The binder covers two loops and the neighboring helices of an HPt domain-containing protein from Devosiaceae. One loop carries a glutamate and leads into an exposed phenylalanine; the other presents a proline and backbone groups available for hydrogen bonding.

Target sequence: MAVEPQVQLSQPSPQRPIDRVHLARQCLGDAHLEEEILRLFDTTIATYFDRLKLAESFDDLAANLHAIKGASVGVGAVSVAALARSMEAELRAGRPLRMEQVHDLGMAVEEVRGFIARFLAEAEG

Starting nanobody: EVQLVESGGGLVQAGGSLRLSCVASGIIIKNKFLAWYRQPPGNERDWVATISGDKLMYADSVKGRFTVSRDNAKNTLYLQMNSLEPEDTATYYCWDQRSMIWGQGTLVTVSS

In silico complex, binder last:
Amino acid sequence: MAVEPQVQLSQPSPQRPIDRVHLARQCLGDAHLEEEILRLFDTTIATYFDRLKLAESFDDLAANLHAIKGASVGVGAVSVAALARSMEAELRAGRPLRMEQVHDLGMAVEEVRGFIARFLAEAEG
Amino acid sequence: EVQLVESGGGLVQAGGSLRLSCVASGIIIKNKFLAWYRQPPGNERDWVATISGDKLMYADSVKGRFTVSRDNAKNTLYLQMNSLEPEDTATYYCWDQRSMIWGQGTLVTVSS
């Protein structure tokens, strides 16, 4: 039965790891605020993903996925948010996270972090 | 070095019962997120059951017939399988979420 929305999971766009329109709207066009939020997100997402990889219980996995999803929605990291949401749904159904899911999330996180690094380097220059 | 070793598989008649064991080494399984999967002949691995702390969850196809448990002193995960059906024939694997390590599997054959 194919009831699952077989949408764009695990397909982050290298050109648009962050929805810039969404971010600008959230920051009311304030470029300094955008930069500060991206700095915070960079540190936050790395921390939560590292904790996810080391998590040893259902509750720890779920908490870190929930945090990743929420932070990613906030900055417009739509691919990261979608992957985290899908993984959270697996856990709520009782199923373990597959290695491919964790790998795909890690790649999406690294793409977003690379984008942030370049974005901040340009802003500082 | 994390190792998971399943045992207890064999041939059993439909309606029968079997208890599988998964002995862990290199990790302490207390409160860990562990699961049982099965792979029917010629098919993909299917999730069967999960245990994390007191949390127990089961696939619909086995709910009410299978029970997952653990013995922390023996560092062993169990799967009690009752009312077995031919469709339960599969190689059964235990899974540790943190290390993402499978055991080698133990074959269960349910004859009609």

Numbering runs sequentially along each chain, not by an antibody scheme. All structures and binding effects here are computed, and none is measured. Each step mutates the incumbent, the best design so far.

## Step 1: N31E, S52R

The binder's Asn31 in CDR1 grazes target Glu56 and Ser57, while Ser52 in CDR2 hydrogen-bonds to the backbone of target Phe58. What do these mutations do to predicted binding? They impair it greatly.

Glu31 finds no stable partner. Arg52 touches Phe58 without the hydrogen bond, and binder Phe33 loses its backbone bond to target Glu56, suggesting that arginine crowds the loop.

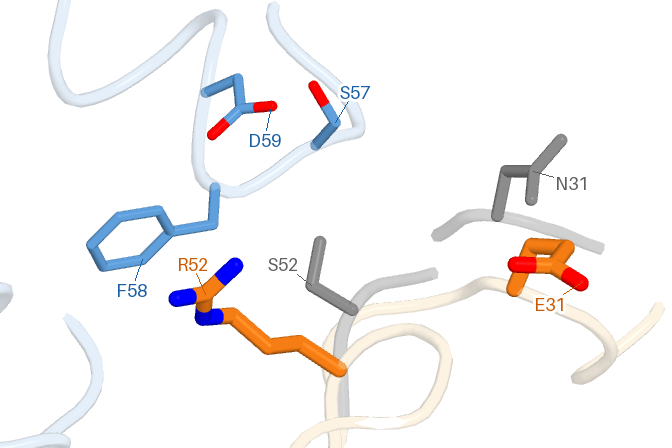
S52R and N31E near target Ser57, Phe58 and Asp59, with old side chains gray, new ones orange and target residues blue. In every panel, a dashed line is a polar contact in that particular model; only those that persist from model to model count as bonds in the text.

## Step 2: Q97Y, R98L

In CDR3, Gln97 and Arg98 hydrogen-bond to the backbone at target Leu97 and Leu54, respectively, and Arg98 forms a salt bridge with target Glu56. Would this variant beat the incumbent? Probably not; it is predicted to fall far short.

No reliable binding geometry emerges. Leucine cannot supply arginine's charge, and tyrosine may not reproduce glutamine's bond.

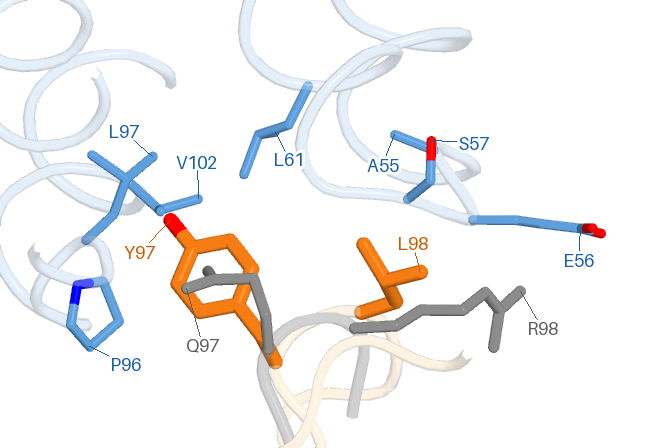
Q97Y and R98L near target Glu56, Pro96 and Leu97.

## Step 3: N31M, F33L, Q97R, R98Y

Those CDR3 anchors change again, along with peripheral Asn31 and Phe33, which nestles among target Phe58, Leu61, Leu91 and Pro96. Is the expected effect on affinity positive, negative or null? Strongly negative.

The binder's placement becomes uncertain. Disturbing hydrophobic and polar contacts together may be too much.

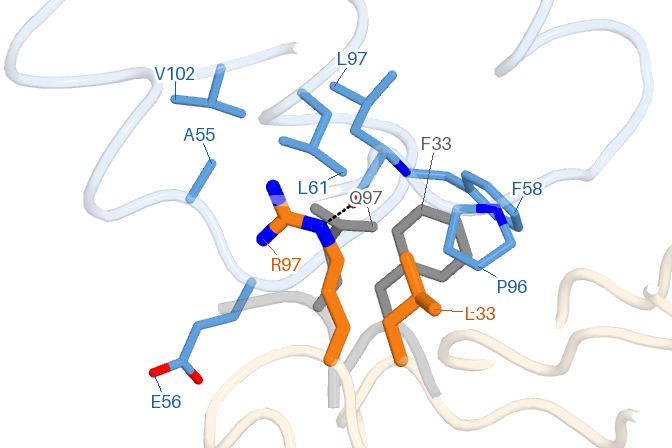
F33L and Q97R near target Phe58, Leu61 and Leu97.

## Step 4: S52Y, W95P

Binder Ser52 bonds to target Phe58, and Trp95 rests against target Pro96. Is this variant predicted to bind worse? Yes, much worse.

Its position is unresolved. Proline removes an aromatic surface and may distort the strand entering CDR3, while tyrosine may overfill serine's space.

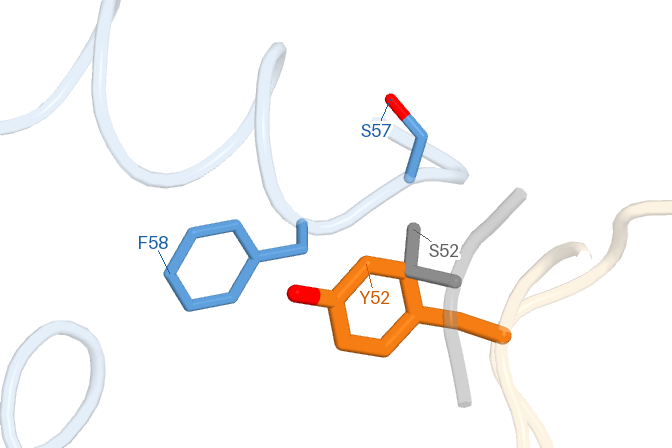
S52Y beside target Ser57 and Phe58.

## Step 5: S52V, K55F, M100I

Near Ser52, binder Lys55 touches target Phe58 and pairs with Asp59; Met100 meets target Met99 and Val102. Would these mutations hurt binding? Yes, they are predicted to hurt badly.

No dependable complex results. Valine and phenylalanine cannot make the polar contacts they replace, a plausible cost.

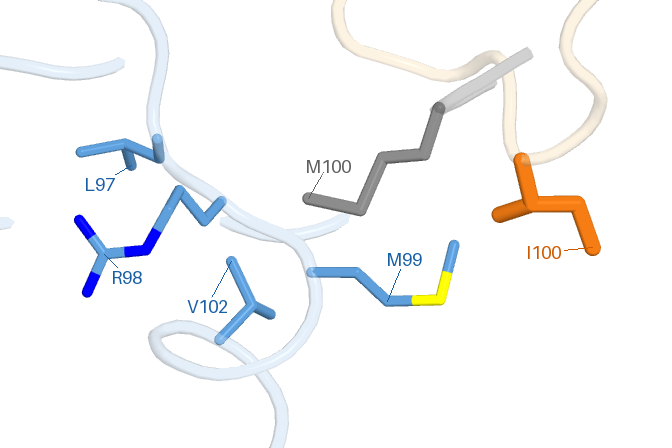
M100I, overlaid on the earlier pose, near target Met99 and Val102.

## Step 6: F33T, S52L, W95V

The binder's Phe33 and Trp95 both contact target Pro96, and Ser52 holds the backbone of target Phe58. How does modelled binding respond? It weakens sharply.

The docking is uncertain, perhaps because two large rings and serine's hydroxyl disappear together.

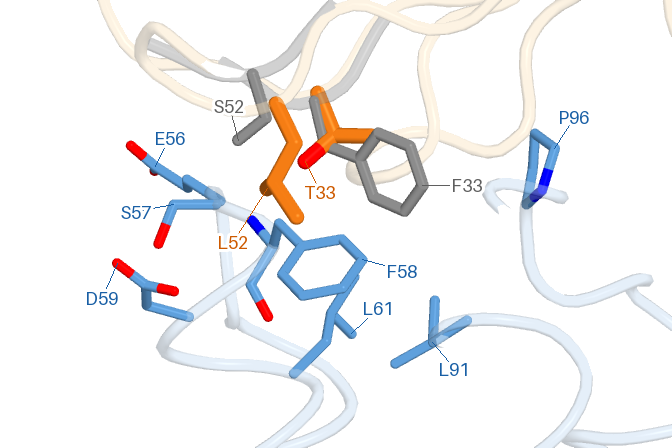
F33T and S52L, overlaid on the earlier pose, near target Phe58, Leu91 and Pro96.

## Step 7: N31I, F33I

Binder Asn31 skims the target, whereas Phe33 reaches into its hydrophobic patch. If built, would this variant outbind the incumbent? Probably not; it is expected to fall short.

Ile31 makes no lasting contact. Ile33 touches target Phe58 and Leu61 but lacks the Leu91 and Pro96 contacts and the Glu56 backbone bond. Its short, branched shape may fit poorly.

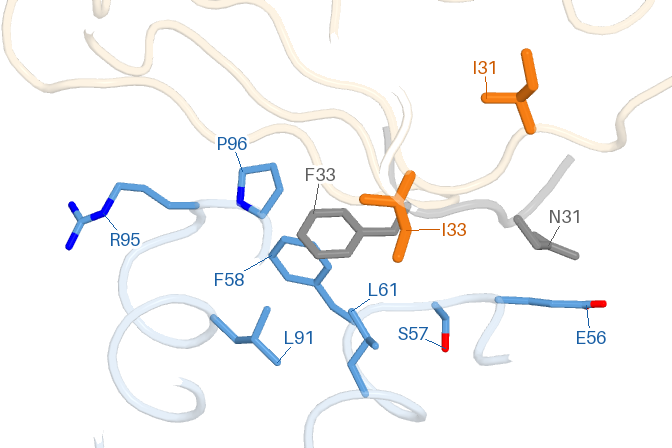
F33I and N31I near target Phe58, Leu61, Leu91 and Pro96.

## Step 8: F33R, S52G, K55L, M100I

Binder Phe33, Ser52 and Lys55 surround target Phe58, while Met100 lies against target Met99. Where does predicted affinity go? Far down.

The model cannot place this binder with confidence. Arginine would bring charge into a greasy patch, and CDR2 gives up polar groups.

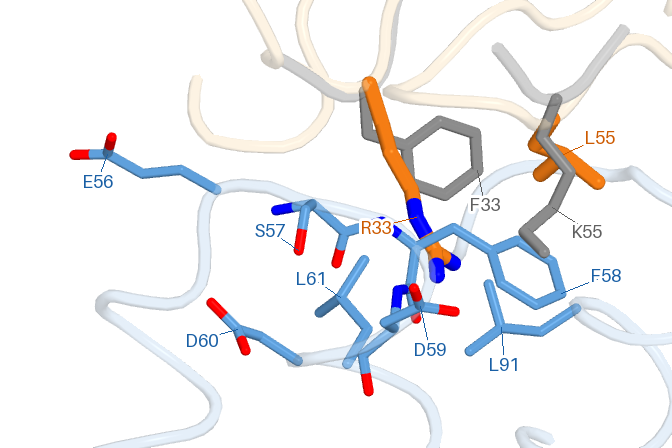
F33R and K55L, overlaid on the earlier pose, near target Phe58, Asp59 and Leu61.

## Step 9: N31S, W95A

Binder Asn31 contributes little contact, and Trp95 covers target Pro96. Should we expect worse binding? Yes, far worse.

No clear binding mode appears. Aromatic rings stack well against proline, so losing tryptophan is the likelier cause, though it is not tested alone.

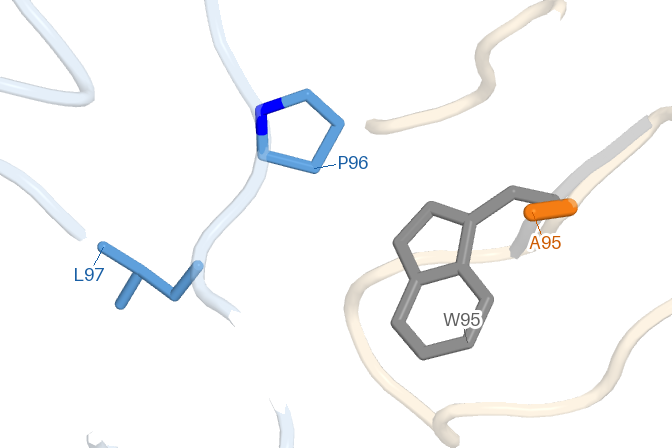
W95A, overlaid on the earlier pose, beside target Pro96 and Leu97.

## Step 10: N31G, S52R, K55R

Binder Asn31 brushes target Glu56, Ser52 bonds to target Phe58, and Lys55 pairs with target Asp59. Would the mutations loosen the binder's grip? Yes, a large loss is predicted.

Neither Gly31 nor Arg55 holds a contact. As in step 1, the backbone bonds to target Phe58 and Glu56 vanish, again suggesting crowding by Arg52.

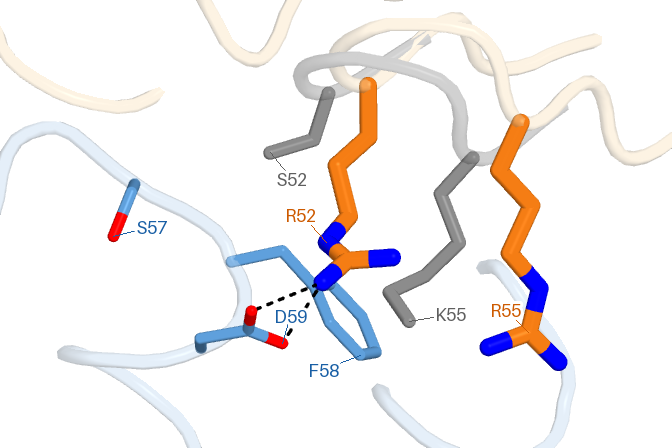
S52R and K55R near target Ser57, Phe58 and Asp59.

## Step 11: F33L, Q97G, R98P

Binder Phe33 fills the hydrophobic patch, while Gln97 and Arg98 anchor both target loops. What happens to computed binding? It suffers heavily.

The complex is poorly defined. Glycine and proline remove CDR3's polar side chains and may reshape it.

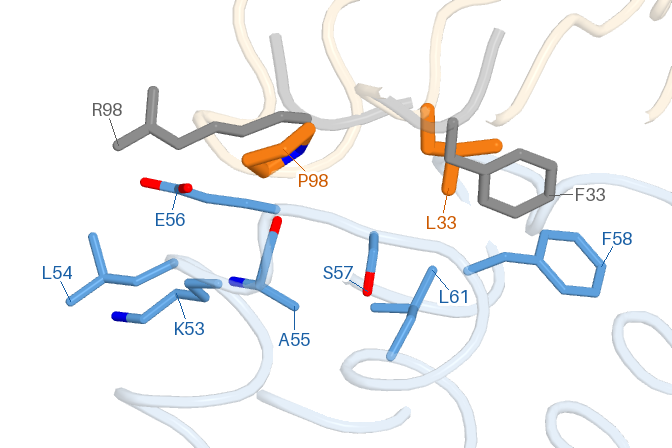
F33L and R98P near target Leu54, Glu56 and Phe58.

## Step 12: I29N, K55N, M57Y, R98K

Binder Ile29 has no regular partner, and Met57 touches target Ala93 and Gly94. Lys55 and Arg98 pair with target Asp59 and Glu56, respectively. Would this variant beat the incumbent? Most likely, yes, by the prediction, and all four mutations carry forward.

Asn29 grazes target Glu56, Asn55 hydrogen-bonds to Asp59, and Tyr57 spans Phe58 and Gly94. Lys98 keeps the Glu56 salt bridge, although binder Lys32 loses its own. Preserving polar partners while adding a ring beside Phe58 may explain the gain.

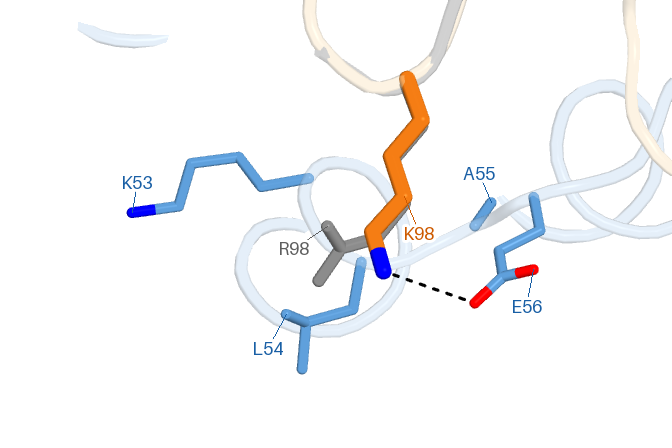
R98K near target Leu54 and Glu56.

## Step 13: N31T, S52M

Binder Asn31 now skims target Glu56 through Phe58, and Ser52 retains its backbone bond. How would you rate the effect on predicted affinity? Very negative.

Thr31 has no consistent contact. Met52 touches target Phe58, but the backbone bonds to Phe58 and Glu56 disappear. Even a flexible side chain seems a poor substitute for serine.

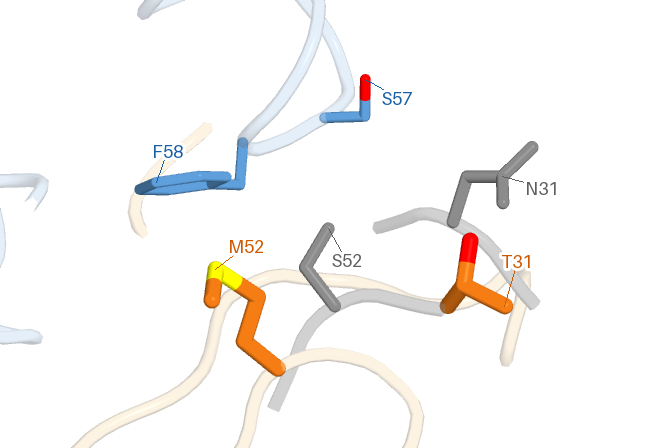
S52M and N31T near target Ser57 and Phe58.

## Step 14: N31M, F33M

Binder Asn31 sits at the rim, and Phe33 occupies the patch around target Leu91. Is this variant expected to bind worse? No, better, and it becomes the incumbent.

Met31 has no stable partner. Met33 touches target Glu56, Ser57, Phe58 and Leu61, and binder Lys32 regains its Glu56 salt bridge. Methionine's flexibility may help, but Ile33 touched the same residues, so contacts alone do not explain the gain.

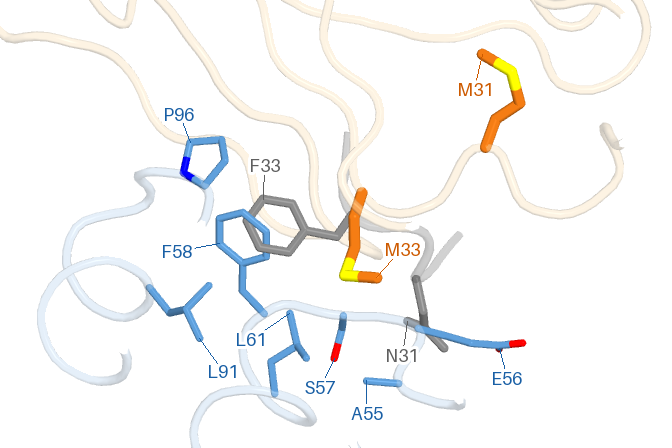
F33M and N31M near target Glu56, Phe58 and Leu61.

## Step 15: M31N, M100F

Binder Met31 is essentially free of the target, while Met100 meets target Met99 and Val102. Would these mutations hurt binding? No, little effect is predicted, and the incumbent stays.

Asn31 grazes the target again, Phe100 adds target Arg98, and binder Met33 shifts from target Leu61 toward Leu91 and Pro96. Gains and losses may cancel.

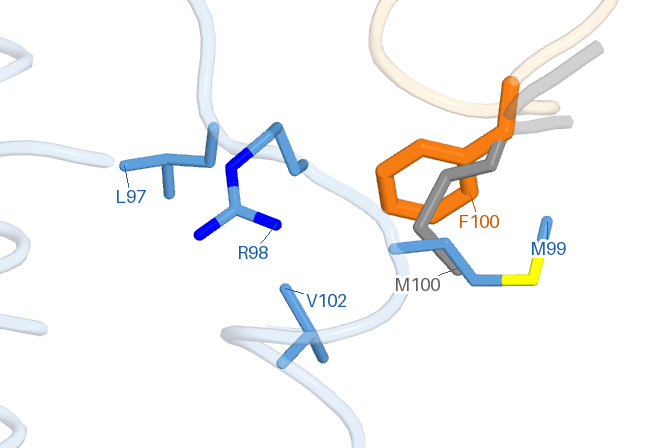
M100F near target Arg98, Met99 and Val102.

## Step 16: K32L, M33I, Y57F, Q97E

Binder Lys32 pairs with target Glu56, Met33 touches Phe58, Tyr57 touches Gly94, and Gln97 bonds to the Leu97 backbone. What becomes of predicted binding? It drops steeply.

No trustworthy arrangement is found. Leucine forfeits a salt bridge, and glutamate lacks glutamine's hydrogen-bond donor; either could contribute.

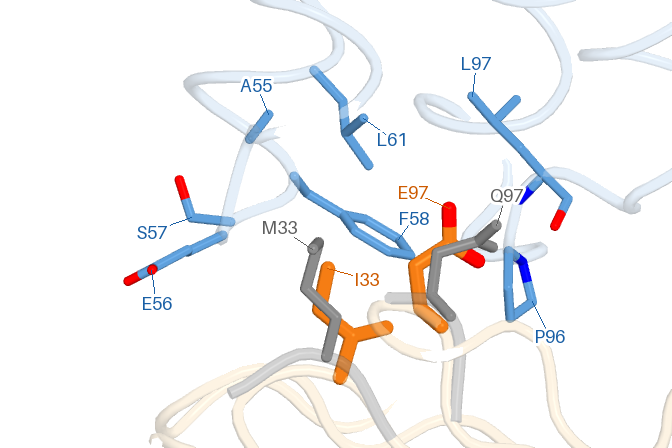
M33I and Q97E near target Phe58, Pro96 and Leu97.

## Step 17: K32R, A35V, M100F

Binder Lys32 pairs with target Glu56, Ala35 touches target Pro96, and Met100 meets target Met99 and Val102. Would this variant surpass the incumbent? Most likely, yes; predicted binding improves, and all three mutations are kept.

Arg32 preserves the salt bridge, Val35 meets Pro96, and Phe100 touches Met99. Binder Met33 gains target Leu91, Pro96 and the Glu56 backbone bond. Since M100F also appeared in the even result of step 15, arginine or valine's fuller fit may matter more.

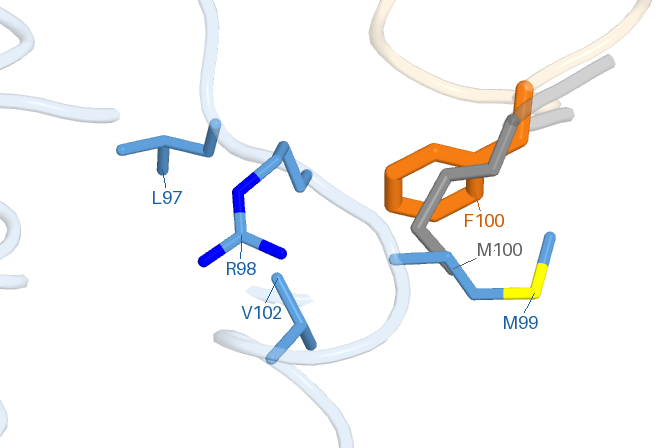
M100F near target Arg98, Met99 and Val102.

## Step 18: R32V, V35G

Binder Arg32 pairs with target Glu56, and Val35 sits against target Pro96. Is the computed effect on affinity positive, negative or null? Negative.

Val32 touches Glu56 without a salt bridge, and Gly35 loses Pro96. Binder Asn29 and Met33 also lose hydrogen bonds to Glu56, so both target loops appear less firmly held.

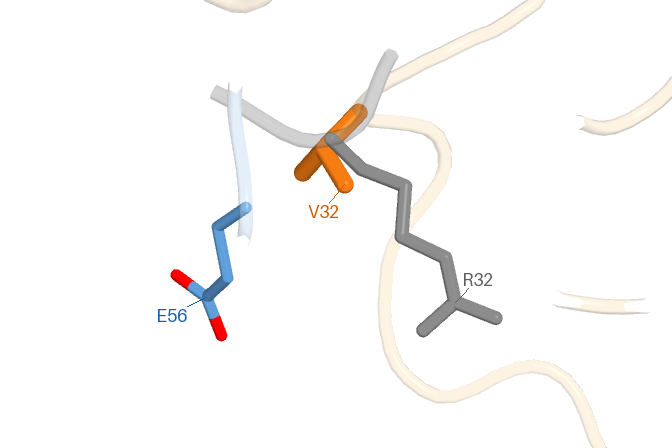
R32V beside target Glu56.

## Step 19: N55P, F100T

Binder Asn55 touches target Phe58 and bonds to Asp59, while Phe100 leans on target Met99. Is worse binding expected? Yes, much worse.

Thr100 still reaches Met99, but Pro55 disengages, and binder Met33 loses its backbone bond and its contacts with target Leu91 and Pro96. Proline cannot donate a hydrogen bond and may distort CDR2.

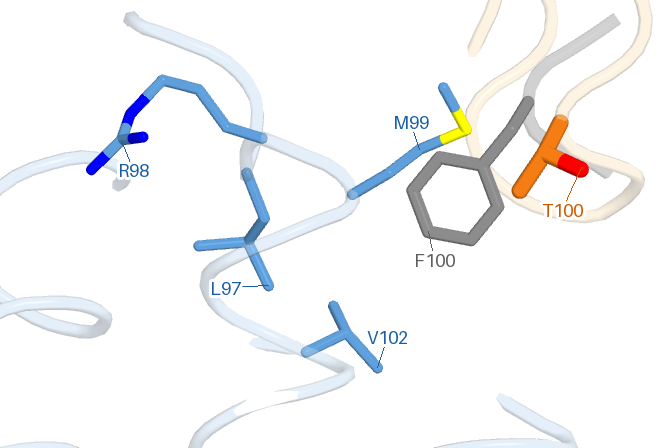
F100T near target Met99 and Val102.

## What this target wants

The best design comes from step 17 and combines I29N, N31M, K32R, F33M, A35V, K55N, M57Y, R98K and M100F. It has a confidently modelled interface and is predicted to bind far better than the start.

Final sequence: EVQLVESGGGLVQAGGSLRLSCVASGIINKMRMLVWYRQPPGNERDWVATISGDNLYYADSVKGRFTVSRDNAKNTLYLQMNSLEPEDTATYYCWDQKSFIWGQGTLVTVSS

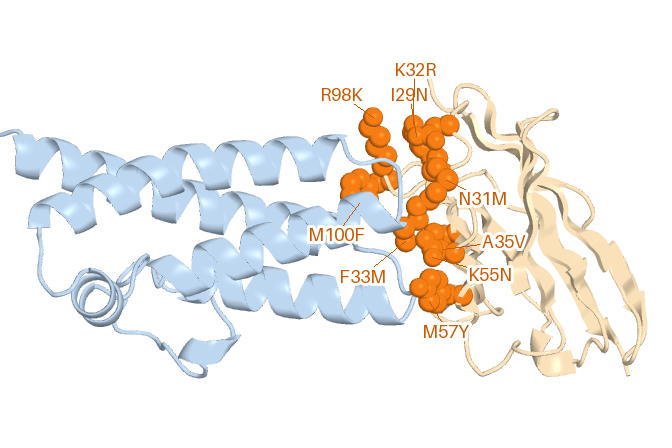
The final complex, with the target pale blue, the binder pale orange and side chains that differ from the start as orange spheres.

Because mutations always came in groups, individual preferences are inferences. Around target Glu56, the predictions favor positive side chains at binder positions 32 and 98, supported by Asn29. Around target Pro96, they favor hydrophobic cover from Met33, Val35, Trp95 and framework Tyr37 and Trp47. Beside target Phe58 and Asp59, they favor small, polar Ser52, a hydrogen-bond donor such as Asn55, and aromatic Tyr57. Binder Thr50 and Gln97 secure the target backbone at Gly94 and Leu97, while position 100 accepts methionine or phenylalanine against target Met99.

The predictions disfavor replacing binder Ser52, Trp95 or Gln97, since every variant that does so fares far worse. They also argue against branched or charged residues at position 33, removing the charges facing target Glu56, and placing proline at these contact positions.